# Minibinder variants against tRNA(adenine(34)) deaminase from Pseudomonadota

Target sequence: MKELLIHSWLMLNSNSKLIMERVIELSEINLKNGKIPIAAVIVDKKNYEIISESQNEDSPIGHAELLAITKALKKLNTNRLDSTHLFVTIEPCPMCAYAISKCHINRLYFGSEDEKGGGVINGPRIFESHNLKKIDYVSHCYHEKTTQLMQSFFQLKRNQQL

Starting binder sequence: NNASLDRLPREGGNPNADRAYAALGRLRKEYAAKFDEVVAAGQSMRDWEEYSLEHVEKLYAEVAALEDPDDEEIQEALEDLENALENIREALRQ

Structure prediction before any mutation:
């Protein structure tokens, strides 16, 4: 328990905690609607003003991170997001990790690991690629809460099959 | 997988910022290793928290003494060190 707190504990401040709580709120809305409880929020790195928010959609490329990135690029009318941080419920998949790197996002915050579908600390570990921008990240943000959300979703799906 | 803040080396990166993050990483690992020993012995983490506070305060002073307000890596490192200090101080208040 304290080990997981140490992983994010030293790096979170009052603002980053509030943004992660917002990610959890949006994820809970998805859960209540029977959808995978994943959300993403992009903020200005200096003042933590929210630039964009998105929740996972039912499609192979409708991932919360990618939707939030697309919205932020349009809102800021820019090709780079180096002025921003991205917060997300679970470890980004390889597709989303690649997008994060291409947009030069200053820092990624995420909750639970995704051992099967992740692309940051699991799987292909996209940020270690020679051809890509290396992105700082903070993992295990609110890990117990984000894991509980994902477990609740899979339990809901199991019950619907019965 | 134990990475929480992974700062990969960057081309043109500031080596003083890199050293600050490496020092924070070492403190994180020391805390994790010590926690199991201290809790099993029925003792408090307060000595480690006091030791860490002293180390992070010195590290903050060293990075701040560079007086490089336009270097974004230095300013980001100072923010992260301030966050660490606040979290350690809060733990000591309990």
């Amino acid at each position: 328990m304290k080990e997981l707190l140490i992983h994010s504990w030293l790096m979170l401040n009052s603002n980053s905690k509030l943004i992660m709580e917002r990610v959890i709120e949006l994820s809970e809305i998805n859960l209540k609607n029977g959808k995978i409880p994943i959300a993403a929020v992009i903020v200005d790195k200096k003042n933590y003003e929210i630039i964009s928010e998105s929740q996972n959609e039912d499609s192979p490329i409708g991932h919360a991170e990618l939707l939030a990135i697309t919205k932020a690029l349009k809102k800021l009318n820019t090709n780079r997001l180096d002025s921003t941080h991205l917060f997300v419920t679970i470890e980004p998949c390889p597709m989303c990790a690649y997008a994060i790197s291409k947009c030069h996002i200053n820092r990624l915050y995420f909750g639970s690991e995704d051992e099967k579908g992740g692309g940051v600390i699991n799987g292909p570990r996209i940020f270690e690629s020679h051809n890509l921008k290396k992105i700082d990240y903070v993992s295990h943000c609110y890990h117990e809460k984000t894991t509980q959300l994902m477990q609740s979703f899979f339990q809901l799906k199991r019950n619907q099959q019965l | 997988n134990n990475a929480s803040l992974d700062r990969l080396p960057r081309e043109g990166g500031n080596p003083n910022a890199d050293r600050a993050y490496a020092a924070l990483g070492r403190l994180r690992k020391e805390y994790a290793a010590k926690f199991d020993e201290v809790v099993a012995a029925g003792q408090s983490m307060r000595d480690w928290e006091e030791y860490s506070l002293e180390h992070v305060e010195k590290l903050y002073a060293e990075v701040a003494a560079l007086e490089d307000p336009d270097d974004e890596e230095i300013q980001e490192a100072l923010e992260d060190l301030e966050n660490a200090l606040e979290n350690i101080r809060e733990a000591l208040r309990q």

The site centres on the target's N-terminal helix, which presents the nonpolar side chains of I6, W9, L10 and M11 alongside K2, E3 and H7, then runs into a loop at L12 and N13. Beside it lies a polar patch that includes target K45, N106, R107 and D136. The 94-residue binder has an N-terminal loop followed by three helices.

All structures and binding effects described here are computed, and none has been measured. Each round mutates the current lead, meaning the best design so far, and is compared with it.

Round 1. N1→Q + Y31→F. In the starting binder, N1 only grazes target H140, while Y31 in helix 1 rests against target I6. The double mutant is a better predicted binder and becomes the current lead. Q1 makes no lasting contact, whereas F31 reaches both I6 and L10. The pose shifts: binder R28, K29 and D36 gain contacts with target H7, E3 and K2 respectively, and the binder's loop gives up contacts with target F127 and D136. Removing the hydroxyl plausibly suits the nonpolar patch, but neither mutation is tested alone.

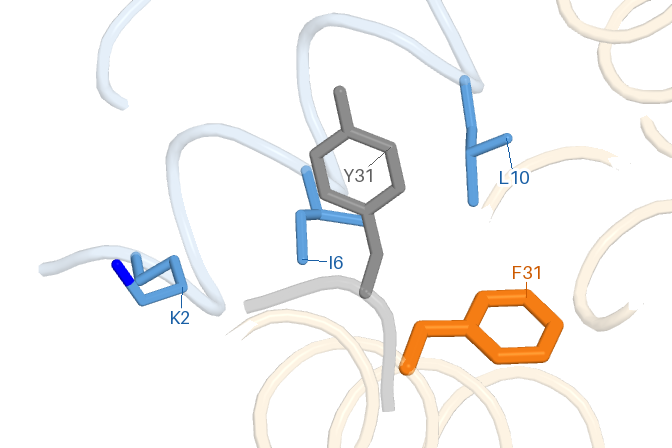
Y31→F beside target K2, I6 and L10, with the old side chain in gray, the new one in orange and the target's residues in blue. The close-ups each come from a single predicted structure, whose polar contacts are dashed; a bond that most other predictions lack is treated as absent in the text.

Round 2. S52→M. Binder S52, in helix 2, has no stable contact with the target. The predicted effect is positive, and M52 is carried forward. The methionine lies against target W9, which also gains a contact with binder A91 and loses one with binder W48. A long, flexible nonpolar side chain can probably cover a part of the indole ring that serine is too short to reach.

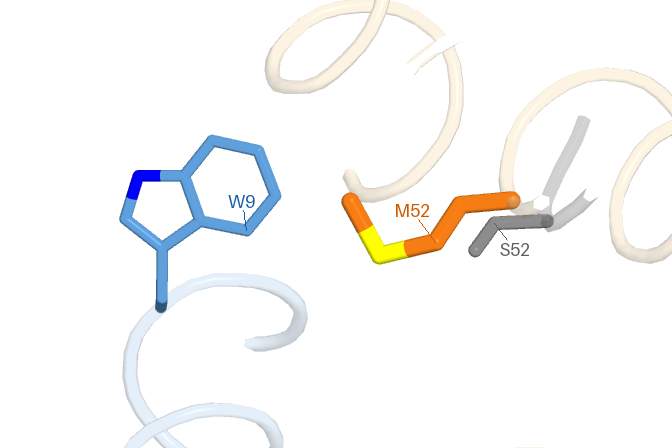
S52→M shown with target W9.

Round 3. N87→L. Binder N87, in helix 3, hydrogen-bonds to the backbone of target W9, L10 and L12. Predicted binding is weaker, so N87 stays. The binder adopts a different pose, with L87 against target L5 and I6. Backbone groups at the end of a helix often need outside hydrogen-bond partners. Leucine is close to asparagine in size but cannot serve as one, which may explain why the earlier pose is lost.

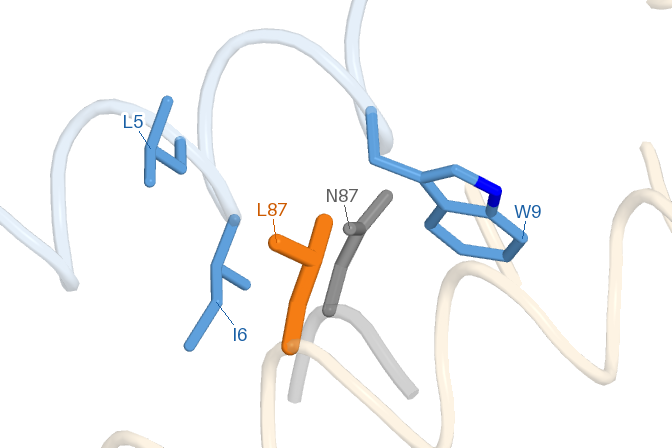
N87→L with target L5, I6 and W9, the old binder overlaid on the new pose.

Round 4. L8→E. Binder L8, in the N-terminal loop, leans on target E128. The variant is about level by the score, and the current lead keeps L8. The glutamate finds no steady partner on the target, which suggests that the leucine's contact contributes little.

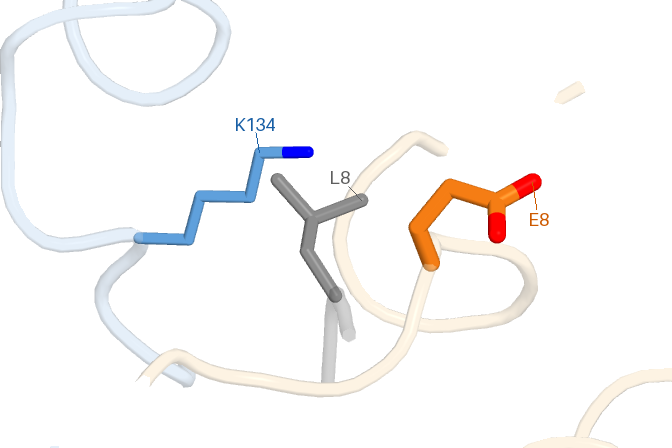
L8→E with target K134, the old binder overlaid on the new pose.

Round 5. E72→D + N87→L. In binder helix 3, E72 forms a salt bridge with target K45, and N87 bonds to the backbone of target W9, L10 and L12. This variant is a poorer predicted binder and is set aside. In a different pose, the shorter D72 has no stable contact and L87 touches target L5. Since N87→L is unfavorable alone, the result says little about the cost of shortening E72.

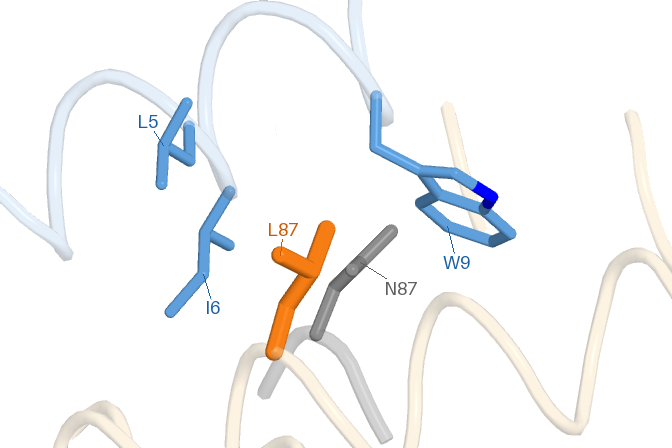
N87→L near target L5, I6 and W9, with the old binder superposed on the new pose.

Round 6. A84→V + N87→M. Binder A84 sits against target L10, one helical turn from N87 and its hydrogen bonds to the target backbone. The predicted effect is strongly negative, and neither mutation is kept. No reliable pose emerges, so the new contacts are unknown. Methionine lacks the amide of asparagine, and a β-branched valine may fit badly against L10, but their effects cannot be separated here.

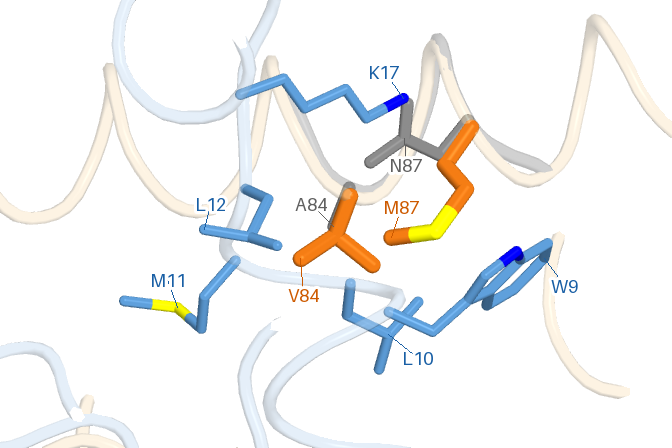
A84→V + N87→M with target W9, L10, M11, L12 and K17, the variant placed on the earlier design's pose.

Round 7. N83→I. Binder N83, in helix 3, hydrogen-bonds to the backbone of target L10, M11 and L12 and touches target N13. The variant is inferior by the score, and N83 is retained. I83 contacts M11 and N13 without those bonds. Elsewhere, binder A84 gains a backbone hydrogen bond to target L10, binder Y21 loses its bond to target R107, and binder D80 comes near the like-charged target D136. Nonpolar contact seems a poor substitute for pairing with this exposed backbone.

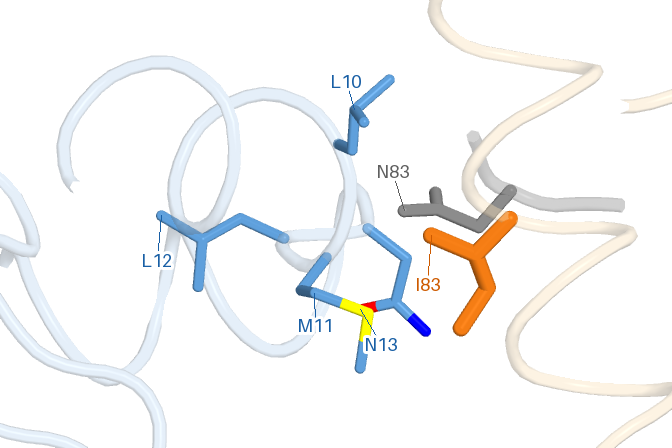
N83→I beside target L10, M11, L12 and N13.

Round 8. N87→Y. The binder asparagine being replaced bonds to the main chain of target W9, L10 and L12. Predicted binding is much weaker, and the current lead is unchanged. The variant cannot be placed on the target with confidence. Tyrosine can form hydrogen bonds, but its hydroxyl sits at the far end of a large ring. Together with the leucine and methionine variants, this suggests that the position needs a compact polar group.

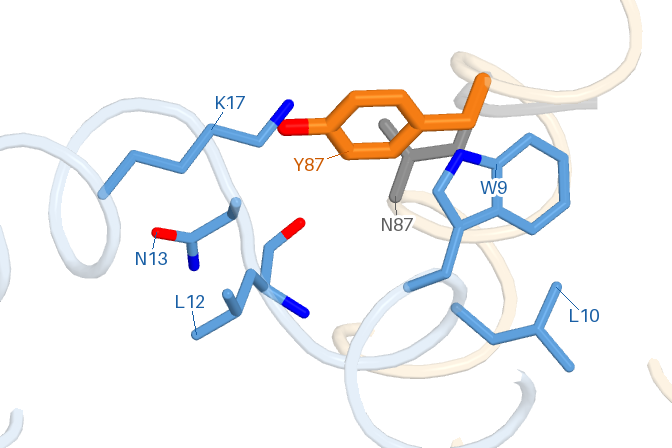
N87→Y with target W9, L10, L12, N13 and K17, the variant placed on the earlier design's pose.

Round 9. A84→F. The methyl group of binder A84 meets target L10. The phenylalanine variant is a far poorer predicted binder and is dropped. Its pose is too uncertain to read contacts from. A likely reason is that helix 3 runs too close to the target here to admit a rigid aromatic ring.

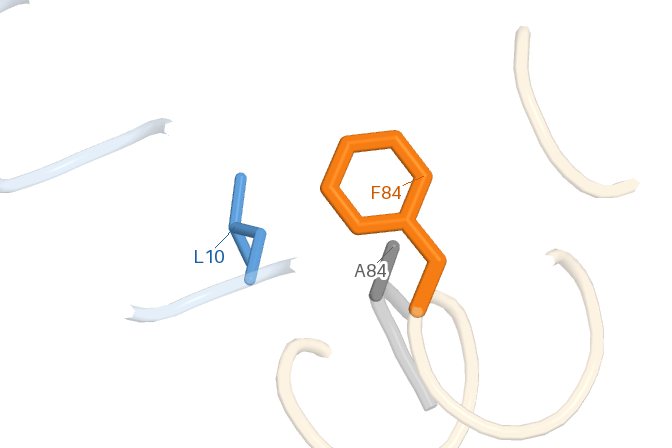
A84→F shown with target L10.

Round 10. W48→F. Binder W48, in helix 2, lies against target I6. The predicted effect is negative, so W48 stays. F48 only brushes I6. Binder Y21 also loses its hydrogen bond to target R107, while binder R10 gains one to the backbone of target N106. The smaller ring probably falls short of a surface that tryptophan reaches.

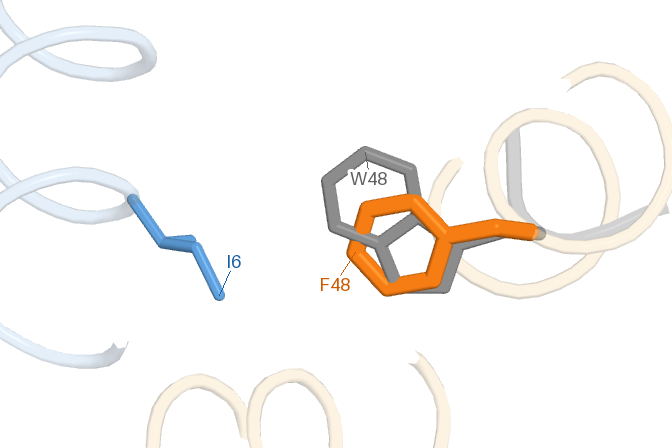
W48→F next to target I6.

Round 11. A84→M. In the current lead, binder A84 contacts target L10. Predicted binding is essentially unchanged, and alanine is kept. M84 touches both L10 and M11 in a shifted pose. Binder S4 and L5 gain contacts with target Y137 and E3 respectively, and the bond from binder Y21 to target R107 is lost. Size alone therefore does not explain round 9: a flexible, unbranched chain can apparently find room where a ring cannot, though with no net gain.

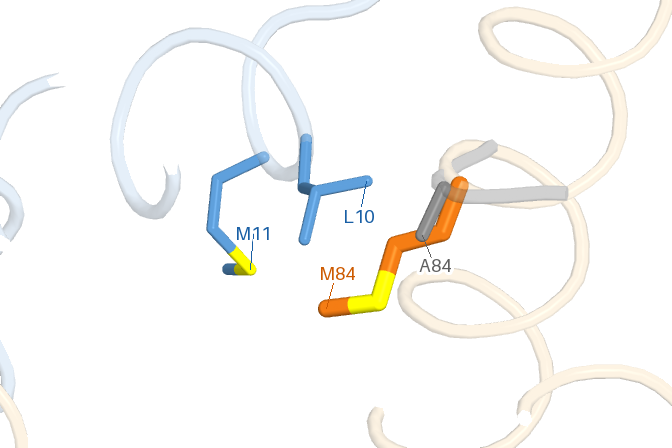
A84→M beside target L10 and M11.

Round 12. D80→V. Binder D80, in helix 3, rests on target M11 and forms a salt bridge with target R107. The variant is far inferior by the score and is not kept. No dependable pose is obtained. Valine cannot pair with the arginine and is also a poor helix former, and either property could contribute to the drop.

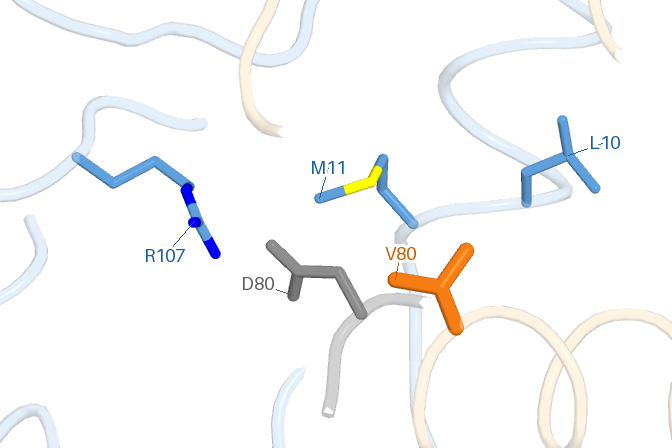
D80→V with target L10, M11 and R107.

Round 13. A32→G. Binder A32, in helix 1, touches target K2. Predicted binding is weaker, and A32 remains. G32 makes only glancing contact with target K2 and I6. Losing the methyl group probably costs some close packing, and glycine may also loosen the helix.

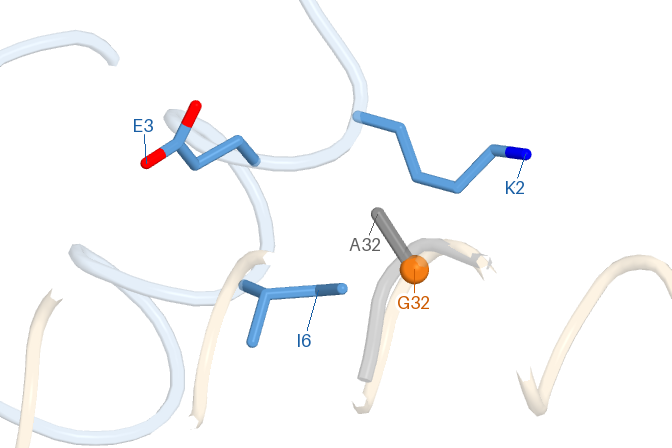
A32→G near target K2, E3 and I6.

Round 14. D36→Q. Binder D36, further along helix 1, forms a salt bridge with target K2. The predicted effect is large and negative, so the current lead keeps D36. The model settles on no trustworthy arrangement of the complex. Glutamine is polar but neutral and longer, which suggests that a well-placed negative charge helps hold this end of the helix on the target.

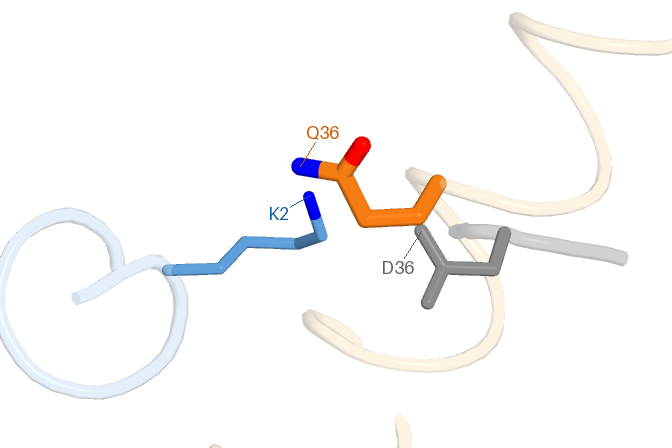
D36→Q with target K2, the variant placed on the earlier design's pose.

Round 15. R28→I. Binder R28, in helix 1, lies against target I6 and H7 and hydrogen-bonds to H7. The variant is a much better predicted binder and becomes the current lead. I28 nestles among target E3, I6, H7 and L10, and binder L5 gains a contact with target H7. Those residues line one face of the target helix. A compact hydrophobic side chain seems to fill the space between them well enough to outweigh the lost hydrogen bond, and it avoids placing a charge against I6.

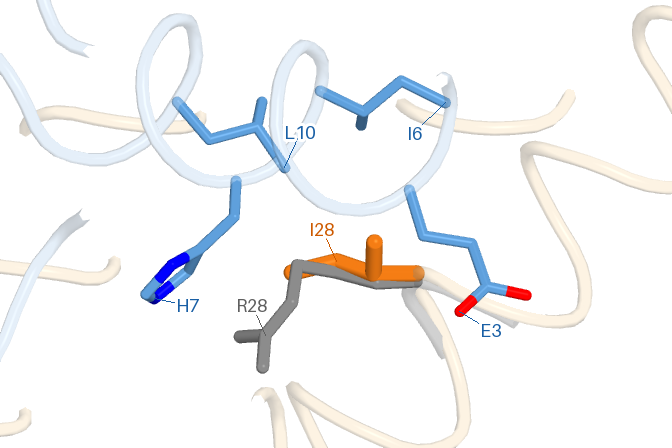
R28→I among target E3, I6, H7 and L10.

Round 16. A32→I. With I28 in place, binder A32 contacts target K2 and E3. The variant is inferior by the score, and alanine stays. I32 adds a contact with target I6, but binder F31 loses its hold on I6 and L10, and binder F35 comes away from K2. The extra bulk appears to displace its neighbours. Given the glycine result, alanine looks about the size this spot allows.

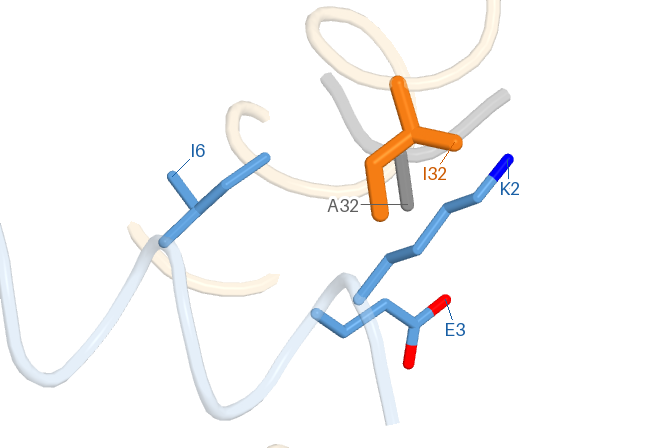
A32→I near target K2, E3 and I6.

Round 17. P9→W + D80→W. Binder P9, in the loop, only skims target K134, while D80 touches target M11 and pairs with target R107. Predicted binding is far weaker, and neither mutation is carried forward. The loop tryptophan has no steady contact, and W80 keeps M11 but lacks the salt bridge. The pose shifts: binder N87 gains a hydrogen bond to target K17, while binder Y21, A32 and E76 lose contacts with target R107, E3 and N106 respectively. Loss of the acid would fit round 12, although P9→W may also contribute.

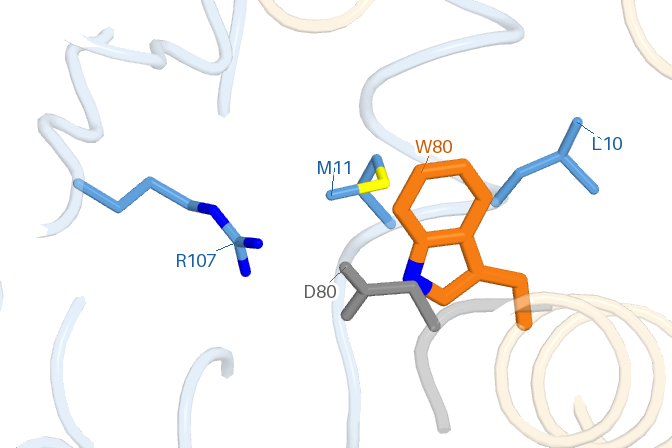
D80→W with target L10, M11 and R107.

The best design overall comes from round 15 and carries N1→Q + R28→I + Y31→F + S52→M. It is a far better predicted binder than the start, and its interface is modelled with confidence.

Final binder sequence: QNASLDRLPREGGNPNADRAYAALGRLIKEFAAKFDEVVAAGQSMRDWEEYMLEHVEKLYAEVAALEDPDDEEIQEALEDLENALENIREALRQ

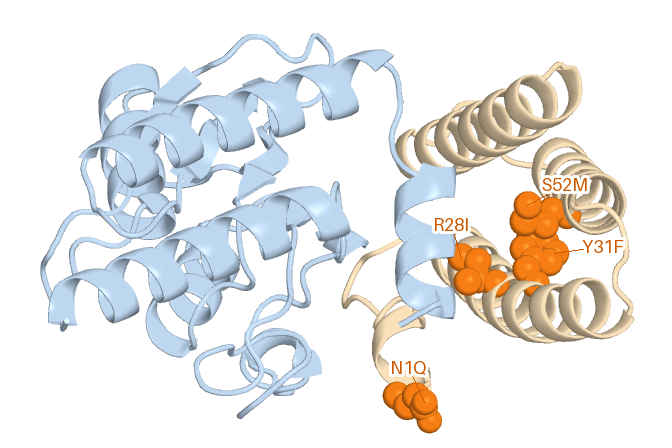
The whole final complex, with the target in pale blue, the binder in pale orange and the side chains that differ from the start as orange spheres.

The predictions favor a binder that covers the target's N-terminal helix with well-fitted nonpolar side chains. The clearest gain comes from isoleucine at binder position 28, between target E3, I6, H7 and L10. Methionine at 52 covers target W9, and tryptophan at 48 reaches target I6 better than phenylalanine does. Binder F31 belongs to the same patch, though its benefit is seen only together with Q1. Where the helices approach closely, alanine is enough: at binder 32 it beats both glycine and isoleucine, and at 84 methionine is tolerated but phenylalanine is not.

Around that patch, the predictions favor specific polar partners. Asparagines at binder 83 and 87 bond to the backbone where the target helix ends, and aspartates at 36 and 80 pair with target K2 and R107. The changes to avoid are swapping those amides for hydrophobic or aromatic groups and removing those charges. The binder's N-terminal loop appears less demanding, at least at position 8.